Engineer: The target is the flagellar protein FliL from Rhodospirillales, possibly just one domain of it: MLAGALAALPLLLAGGAARAGGPYRPPQNHFRLQPFAIPVPARGPFGLATVELDIVLKADIWRDYTRSQQPRLQGLLLAENWNLAVGNDGKVGAETALLLKQRATEIARDVLGDIVTEVLIVSLVVT

The starting design is a 78-residue minibinder: SERDTIIELIQVLMEAFEKLKTGNFDEEGIKKFMEKLKEKYEALIPKIKDKKSRYALEILYGGIQWFAADRIMQLRQQ

The two are predicted to dock like this:
Amino acid sequence: MLAGALAALPLLLAGGAARAGGPYRPPQNHFRLQPFAIPVPARGPFGLATVELDIVLKADIWRDYTRSQQPRLQGLLLAENWNLAVGNDGKVGAETALLLKQRATEIARDVLGDIVTEVLIVSLVVT
Amino acid sequence: SERDTIIELIQVLMEAFEKLKTGNFDEEGIKKFMEKLKEKYEALIPKIKDKKSRYALEILYGGIQWFAADRIMQLRQQ
């Protein structure tokens, strides 16, 4: 699970590409964000959670707009004071995950407006 | 120890993020700040062998880079 360079690389590498042997199918009404990290103070000074989200858009035509706002959205997600609660087993419970989802949806709607149907948690891992 | 290095790098990254959030930087200032952060990151990250910790720290560093890029884009539009 090596992330490699996560720097703001040229968007041309993330653009659609024709593939040999089949029709092009990259646009969908989901937009996968780059992962972000949340401090988890309850796990001590080195506790982090990594989060992967999908933005569910009302239509795939909003993908380019969403991409144009990605630096703003990723920055706000990093800046949010999450106060993520972690159970004694070192895992995030369903209630906490729901609160994370709700707040992430609010942030996405603050940036993108009413084109956001919801935000889905694809991955939530505590280190 | 490796644990101490992980804690140090988290502290370096979180302090840098606070300075970026609250600081009054122009574009060149952000670029110079991010170059200094890169030097600190590259000095510490190779000492961390735990794959889970490295991934989380790479994600945190990447998030700070996104934030800096957004700030630069905003400055260029003004």

Where does it sit?

Analyst: All structures and outcomes here are model predictions, not experimental results. The binder's first and third helices cover a largely nonpolar site. It includes the target's loop from Gly44 to Gly47, strand residues such as Ala37, Pro39, Leu48 and Thr50, and a helical stretch from Ser68 to Ala79. Mutations are always in the binder, and each design is compared with its parent, the best design so far.

Engineer: What happens with Ile10 to Lys and Phe67 to Tyr?

Analyst: The pair is predicted to be helpful. In the first helix, Ile10 lies against the target's Phe46 and Leu48. Lysine keeps those contacts and adds hydrogen bonds to the backbone of Pro45 and Gly47. In the third helix, Tyr67 covers the target's Gly75 as phenylalanine did. Either mutation could be responsible, and both enter the parent.

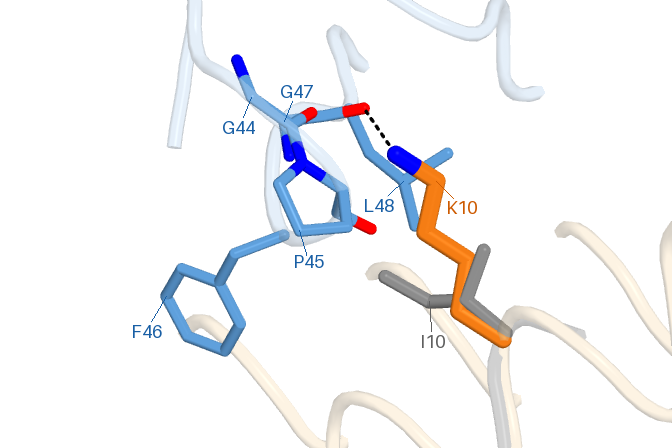
Ile10 to Lys beside target residues Gly44 to Leu48, with the old side chain gray, the new one orange and the target blue. These views use one predicted model apiece and draw its polar contacts as dashes; only those that persist from model to model count as bonds in the text.

Engineer: And Lys10 to Ile, with Lys51 to Glu?

Analyst: This is predicted to be harmless, with no gain, so the parent stays. Ile10 gives up the backbone hydrogen bonds but still touches the target's Phe46 and Leu48, while position 51 has no lasting contact either way. Those bonds therefore look dispensable, though the second mutation clouds the comparison.

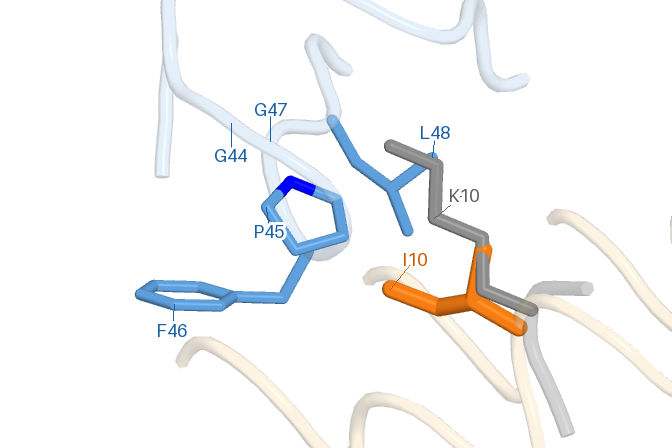
Lys10 to Ile beside target residues Gly44 to Leu48.

Engineer: How about Phe17 to Leu and Gln74 to Arg?

Analyst: The calculation is indifferent, and neither is kept. Phe17, in the first helix, spans the target's Leu78 and Ala79, whereas leucine reaches only Leu78. The binder's Lys21 gains hydrogen bonds to Asn81 and the Ala79 backbone, which may compensate. Binder position 74 loses only a glancing touch on the target's Arg72.

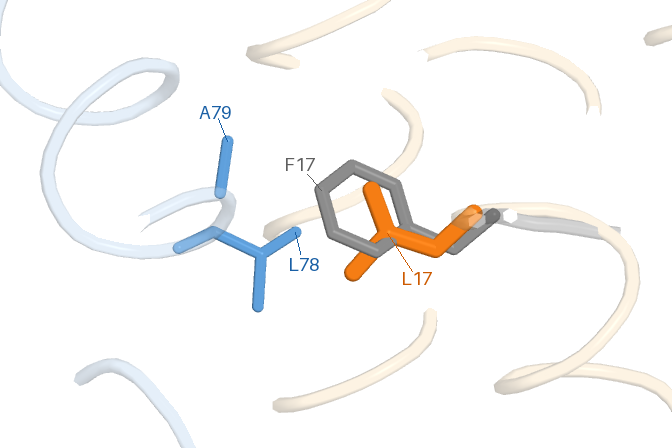
Phe17 to Leu near the target's Leu78 and Ala79.

Engineer: What does Phe17 to Ser do?

Analyst: It underperforms in silico and is dropped. Small, polar serine only grazes the target's Leu78 and leaves Ala79. Taken with the leucine design, this suggests that the patch needs a sizeable hydrophobic partner, though not necessarily a ring.

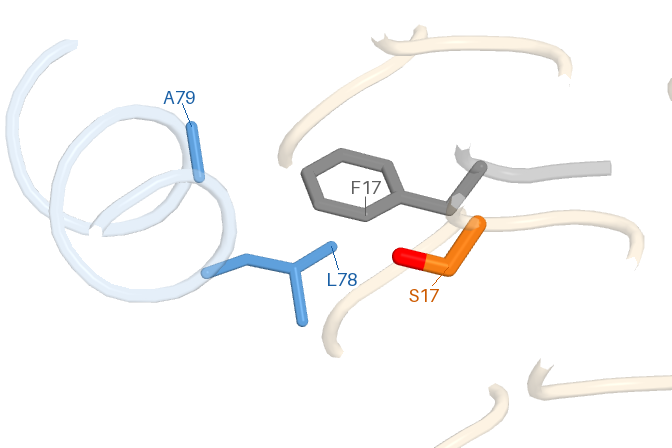
Phe17 to Ser near the target's Leu78 and Ala79.

Engineer: What about Ile6 to Ala?

Analyst: The modelled interface improves greatly, and this design becomes the parent. Both residues touch the target's Phe46 from the first helix. With alanine there, the binder's Leu57 switches from Leu48 to Phe46, while Lys10 loses its packing against Pro45. Plausibly, the smaller side chain lets the target's ring settle between the binder's helices.

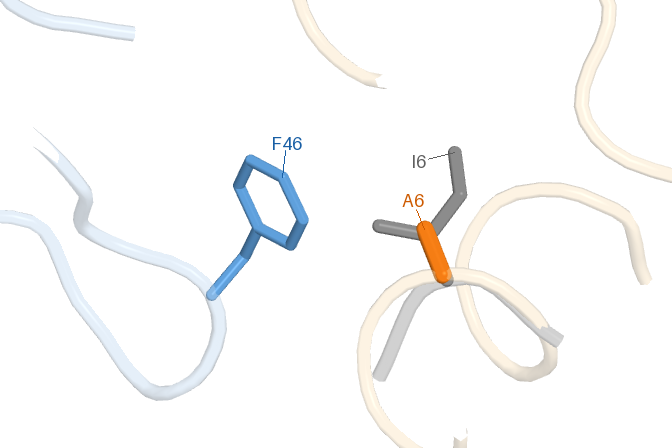
Ile6 to Ala beside the target's Phe46.

Engineer: How does Ala56 to Gln fare?

Analyst: It is strongly disfavored by the calculation. Ala56, in the third helix, sits against the target's Leu48. Glutamine keeps that contact and hydrogen-bonds to Thr127, but the binder shifts: its Ala6 and Ser53 leave Phe46, and its Ile7 leaves Pro45. The new bond seems poor payment for disturbing the fit around that loop.

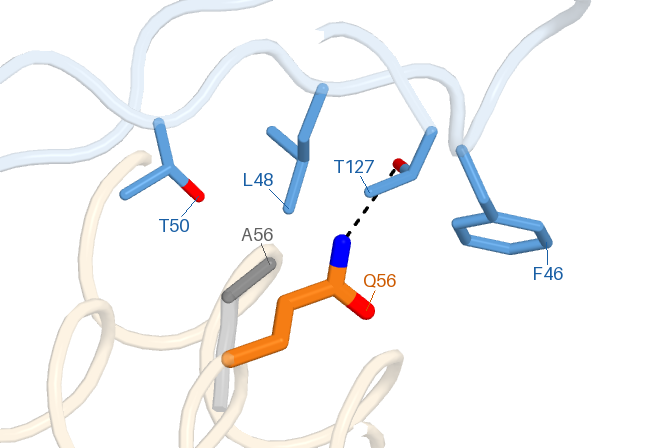
Ala56 to Gln among the target's Phe46, Leu48, Thr50 and Thr127.

Engineer: And Leu57 to Tyr, next door?

Analyst: That is predicted to destabilize the complex severely. Leucine rests against the target's Phe46, whereas tyrosine hydrogen-bonds to that residue's backbone and leans on Leu48. The binder's Lys10, Ser53 and Met73 lose contact with Leu48, Phe46 and Pro71, respectively. The ring is probably too bulky here, and the parent keeps leucine.

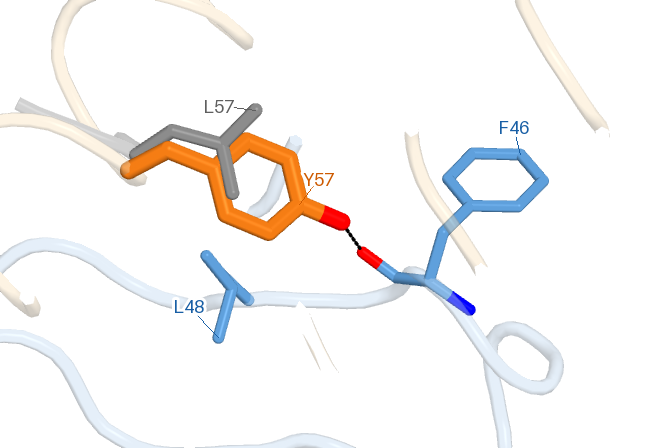
Leu57 to Tyr beside the target's Phe46 and Leu48.

Engineer: What comes of Arg3 to Met with Asp70 to Gln?

Analyst: They perform on a par with the parent in silico and are not adopted. Met3 reaches the target's Phe46, which Arg3 does not hold in this parent. Gln70, in the third helix, still touches the target's Arg72 but loses the salt bridge and the Pro71 contact. Either the effects cancel or neither matters much.

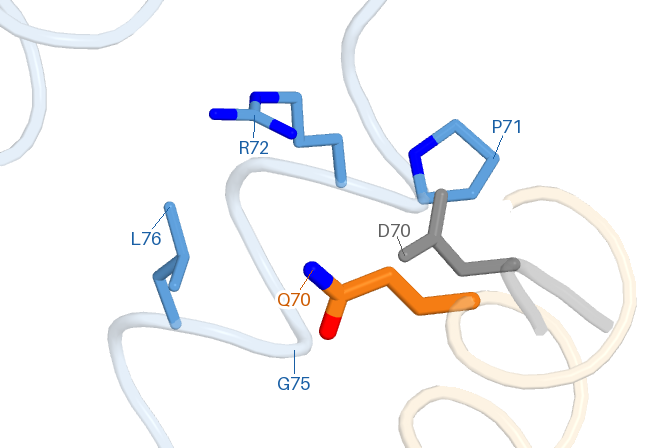
Asp70 to Gln near the target's Pro71, Arg72, Gly75 and Leu76.

Engineer: What about Ile59 to Met and Gly63 to Met?

Analyst: The modelled interface deteriorates sharply. Ile59, in the third helix, covers the target's Pro35, Phe36, Ala37 and Thr50, and methionine lets go of Thr50. Gly63 only brushes the target's Leu78, while Met63 presses against Phe36, Gln74 and Leu78. Meanwhile, the binder's Leu60 loses Ala37 and Leu48. Added bulk may prop the helix away, though neither mutation can be blamed individually.

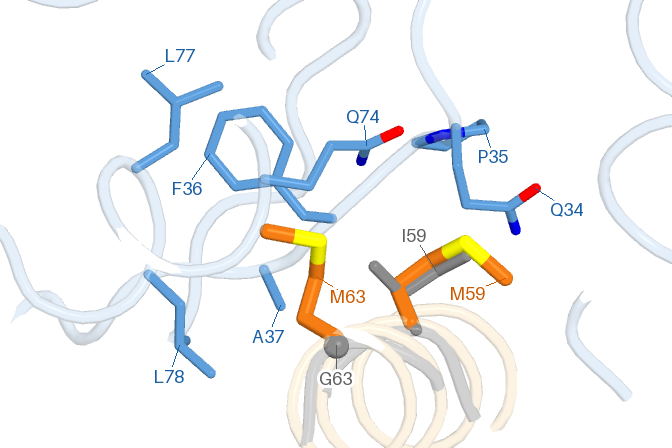
Ile59 to Met and Gly63 to Met near the target's Gln34 to Ala37, Gln74, Leu77 and Leu78.

Engineer: And Leu60 to Phe?

Analyst: This one outperforms the parent in silico and replaces it. Phenylalanine retains leucine's contacts with the target's Ala37 and Leu48 and extends to Leu78, bridging the strands and the helix. The binder's Ala56 also gains Phe46, and its Tyr67 gains Ala79. The ring seems to fill nonpolar space that leucine leaves open.

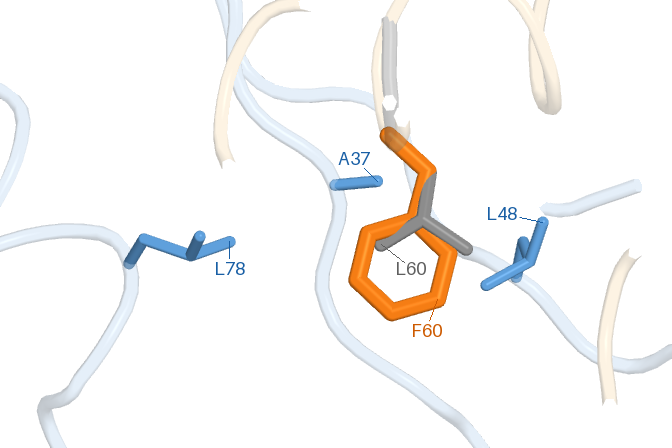
Leu60 to Phe among the target's Ala37, Leu48 and Leu78, with the old binder laid onto the new pose.

Engineer: Does Lys31 to Gln matter?

Analyst: It is predicted to be harmless but no help, and is left out. Position 31, in the second helix, makes no persistent target contact with either residue. The binder's Tyr67 slips off Ala79 at no evident cost.

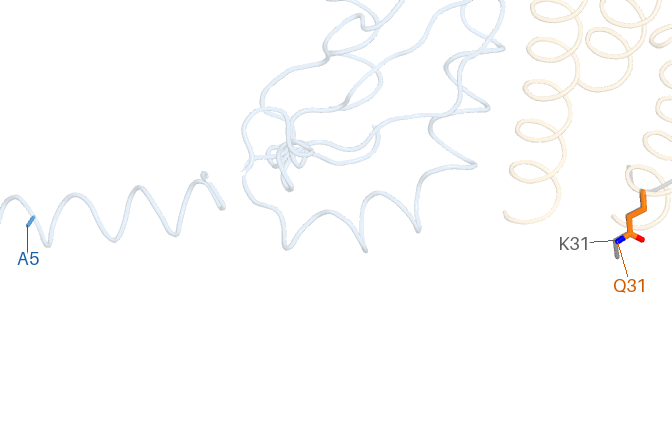
Lys31 to Gln, shown with the target's Ala5.

Engineer: How do Glu27 to Gly and Gln65 to Val fare?

Analyst: The calculation disfavors them heavily. Neither position, in the second and third helices respectively, holds the target before or after. The binder's Lys10 gains a hydrogen bond to the Gly47 backbone and its Leu57 gains Leu48, so contacts do not explain the result. Glycine and valine both suit helices poorly, which might weaken the binder's fold.

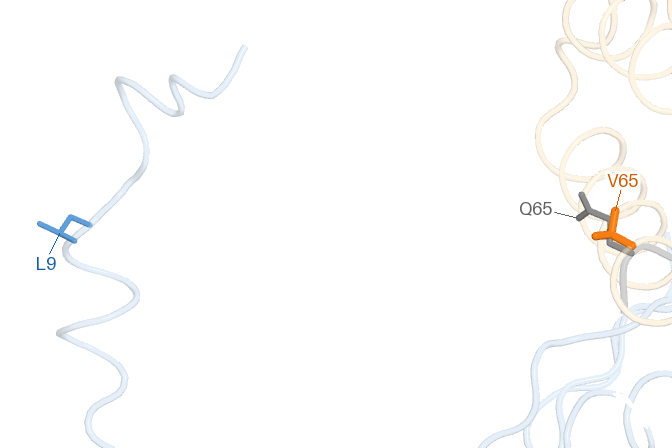
Gln65 to Val, shown with the target's Leu9.

Engineer: What happens with Met73 to His?

Analyst: It is predicted to be harmful. Methionine, late in the third helix, lies against the target's Pro71, and histidine makes no lasting contact. A flexible, nonpolar chain probably reaches the proline ring more easily than a shorter, polar side chain does.

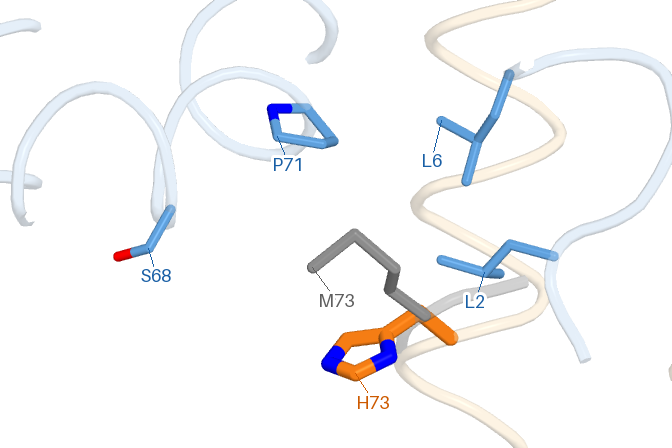
Met73 to His with the target's Leu2, Leu6, Ser68 and Pro71.

Engineer: And Ala56 to Tyr?

Analyst: It underperforms badly in silico. Tyrosine trades alanine's contacts with the target's Phe46 and Leu48 for Thr50 and Thr127. The binder's Ile59 loses Thr50, its Phe60 loses Leu48 and its Trp66 loses Gln34. As with glutamine, a larger residue here appears to disrupt the close fit.

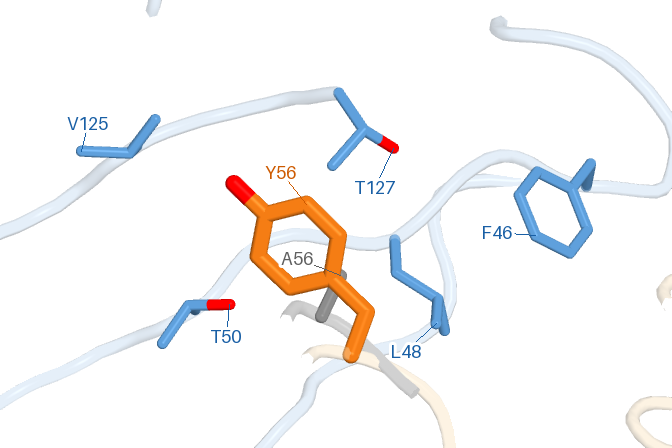
Ala56 to Tyr among the target's Phe46, Leu48, Thr50, Val125 and Thr127.

Engineer: What does Gln65 to Thr do?

Analyst: It is predicted to be very harmful. Neither residue engages the target steadily, and Lys10's added hydrogen bond to the target's Gly47 backbone offers no explanation. Threonine, like valine, branches at its beta carbon, so both may strain the third helix, though that is only an inference.

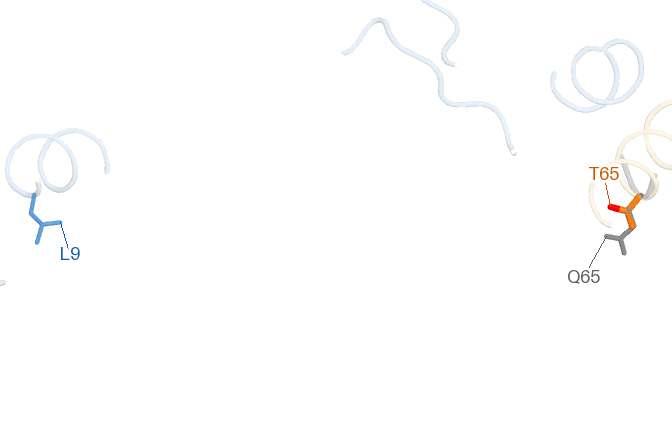
Gln65 to Thr, shown with the target's Leu9.

Engineer: How about Met14 to Pro with Asp70 to Thr?

Analyst: The pair is strongly disfavored, and the calculation cannot place the binder reliably. In the parent, Met14 touches the target's Pro39, and Asp70 touches Pro71 and Arg72, but the new contacts cannot be judged. Proline lacks the backbone hydrogen that the first helix needs, making it the likelier culprit, although threonine may contribute.

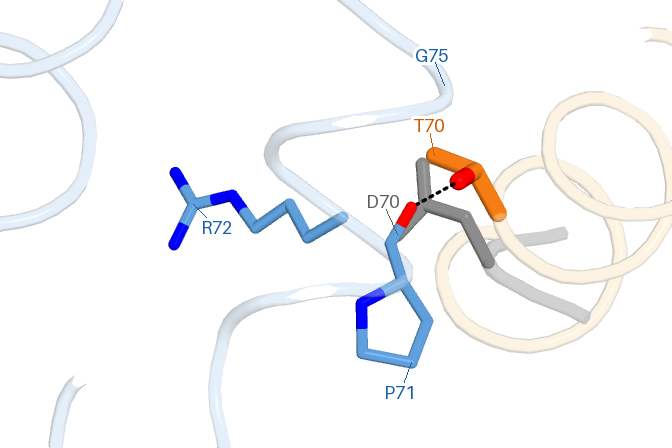
Asp70 to Thr near the target's Pro71, Arg72 and Gly75.

Engineer: What about Ala6 to Gly and Phe60 to Tyr?

Analyst: The modelled interface deteriorates. Gly6 keeps only a faint touch on the target's Phe46, while Tyr60 retains phenylalanine's partners and adds Pro39. Despite some gains elsewhere, the binder's Ile7 and Lys10 lose their hold on Pro45, and its Ala56 leaves Phe46. Losing alanine's methyl may loosen the loop, or tyrosine's hydroxyl may suit its nonpolar surroundings poorly.

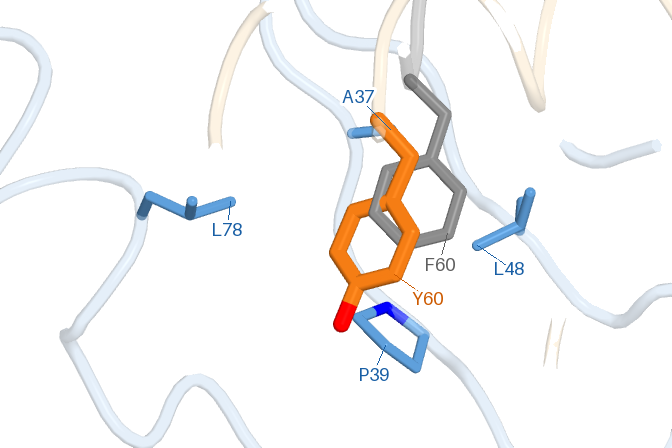
Phe60 to Tyr among the target's Ala37, Pro39, Leu48 and Leu78.

Engineer: And Ala6 to Tyr?

Analyst: That is predicted to destabilize the complex greatly. Tyrosine still touches the target's Phe46 and adds a hydrogen bond to its backbone. But although the binder's Arg3 gains Phe46, its Lys10 and Ser53 lose that residue, and its Met14 loses Pro39. As with isoleucine, bulk here seems to crowd the target's ring.

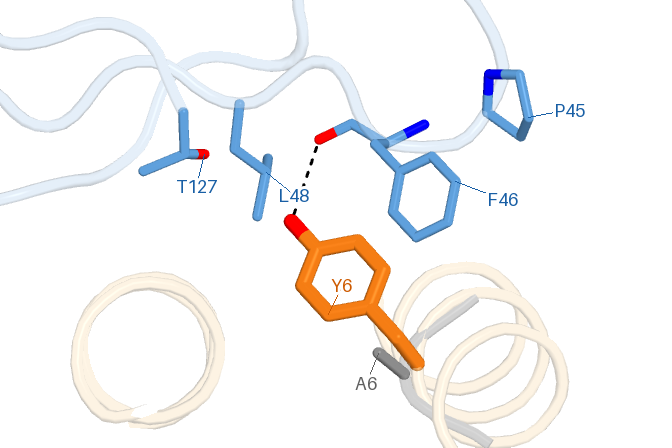
Ala6 to Tyr near the target's Pro45, Phe46, Leu48 and Thr127.

Engineer: Which design is best overall?

Analyst: The one carrying Ile6 to Ala, Ile10 to Lys, Leu60 to Phe and Phe67 to Tyr. It far outperforms the start in silico, with a confidently predicted interface: SERDTAIELKQVLMEAFEKLKTGNFDEEGIKKFMEKLKEKYEALIPKIKDKKSRYALEIFYGGIQWYAADRIMQLRQQ

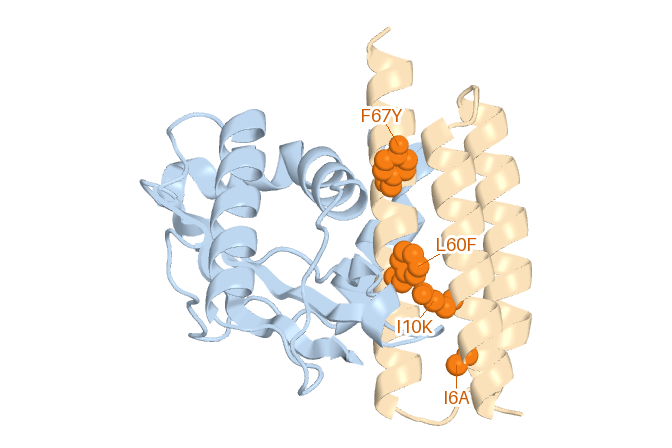
The final complex, with the target pale blue, the binder pale orange and side chains that differ from the start as orange spheres.

Engineer: What does this target want from a binder?

Analyst: The predictions favor a close nonpolar fit around the target's Phe46 and Leu48, with alanine at binder positions 6 and 56 and leucine at 57. Position 10 can apparently be lysine or isoleucine. Larger hydrophobic residues are favored elsewhere: phenylalanine at 60 to bridge Ala37, Leu48 and Leu78, phenylalanine or perhaps leucine at 17 against Leu78, and methionine at 73 against Pro71.

The binder's Ile7, Met14, Ile59, Trp66 and Tyr67 complete the modelled interface, though their individual contributions are untested. Its Asp70 touches Arg72, but a salt bridge there looks optional.

The predictions argue against added bulk at 6, 56 and 57, even when it brings a hydrogen bond, and against methionines at 59 and 63 together. They also disfavor serine at 17, histidine at 73, beta-branched residues at 65 and, probably, proline within the first helix.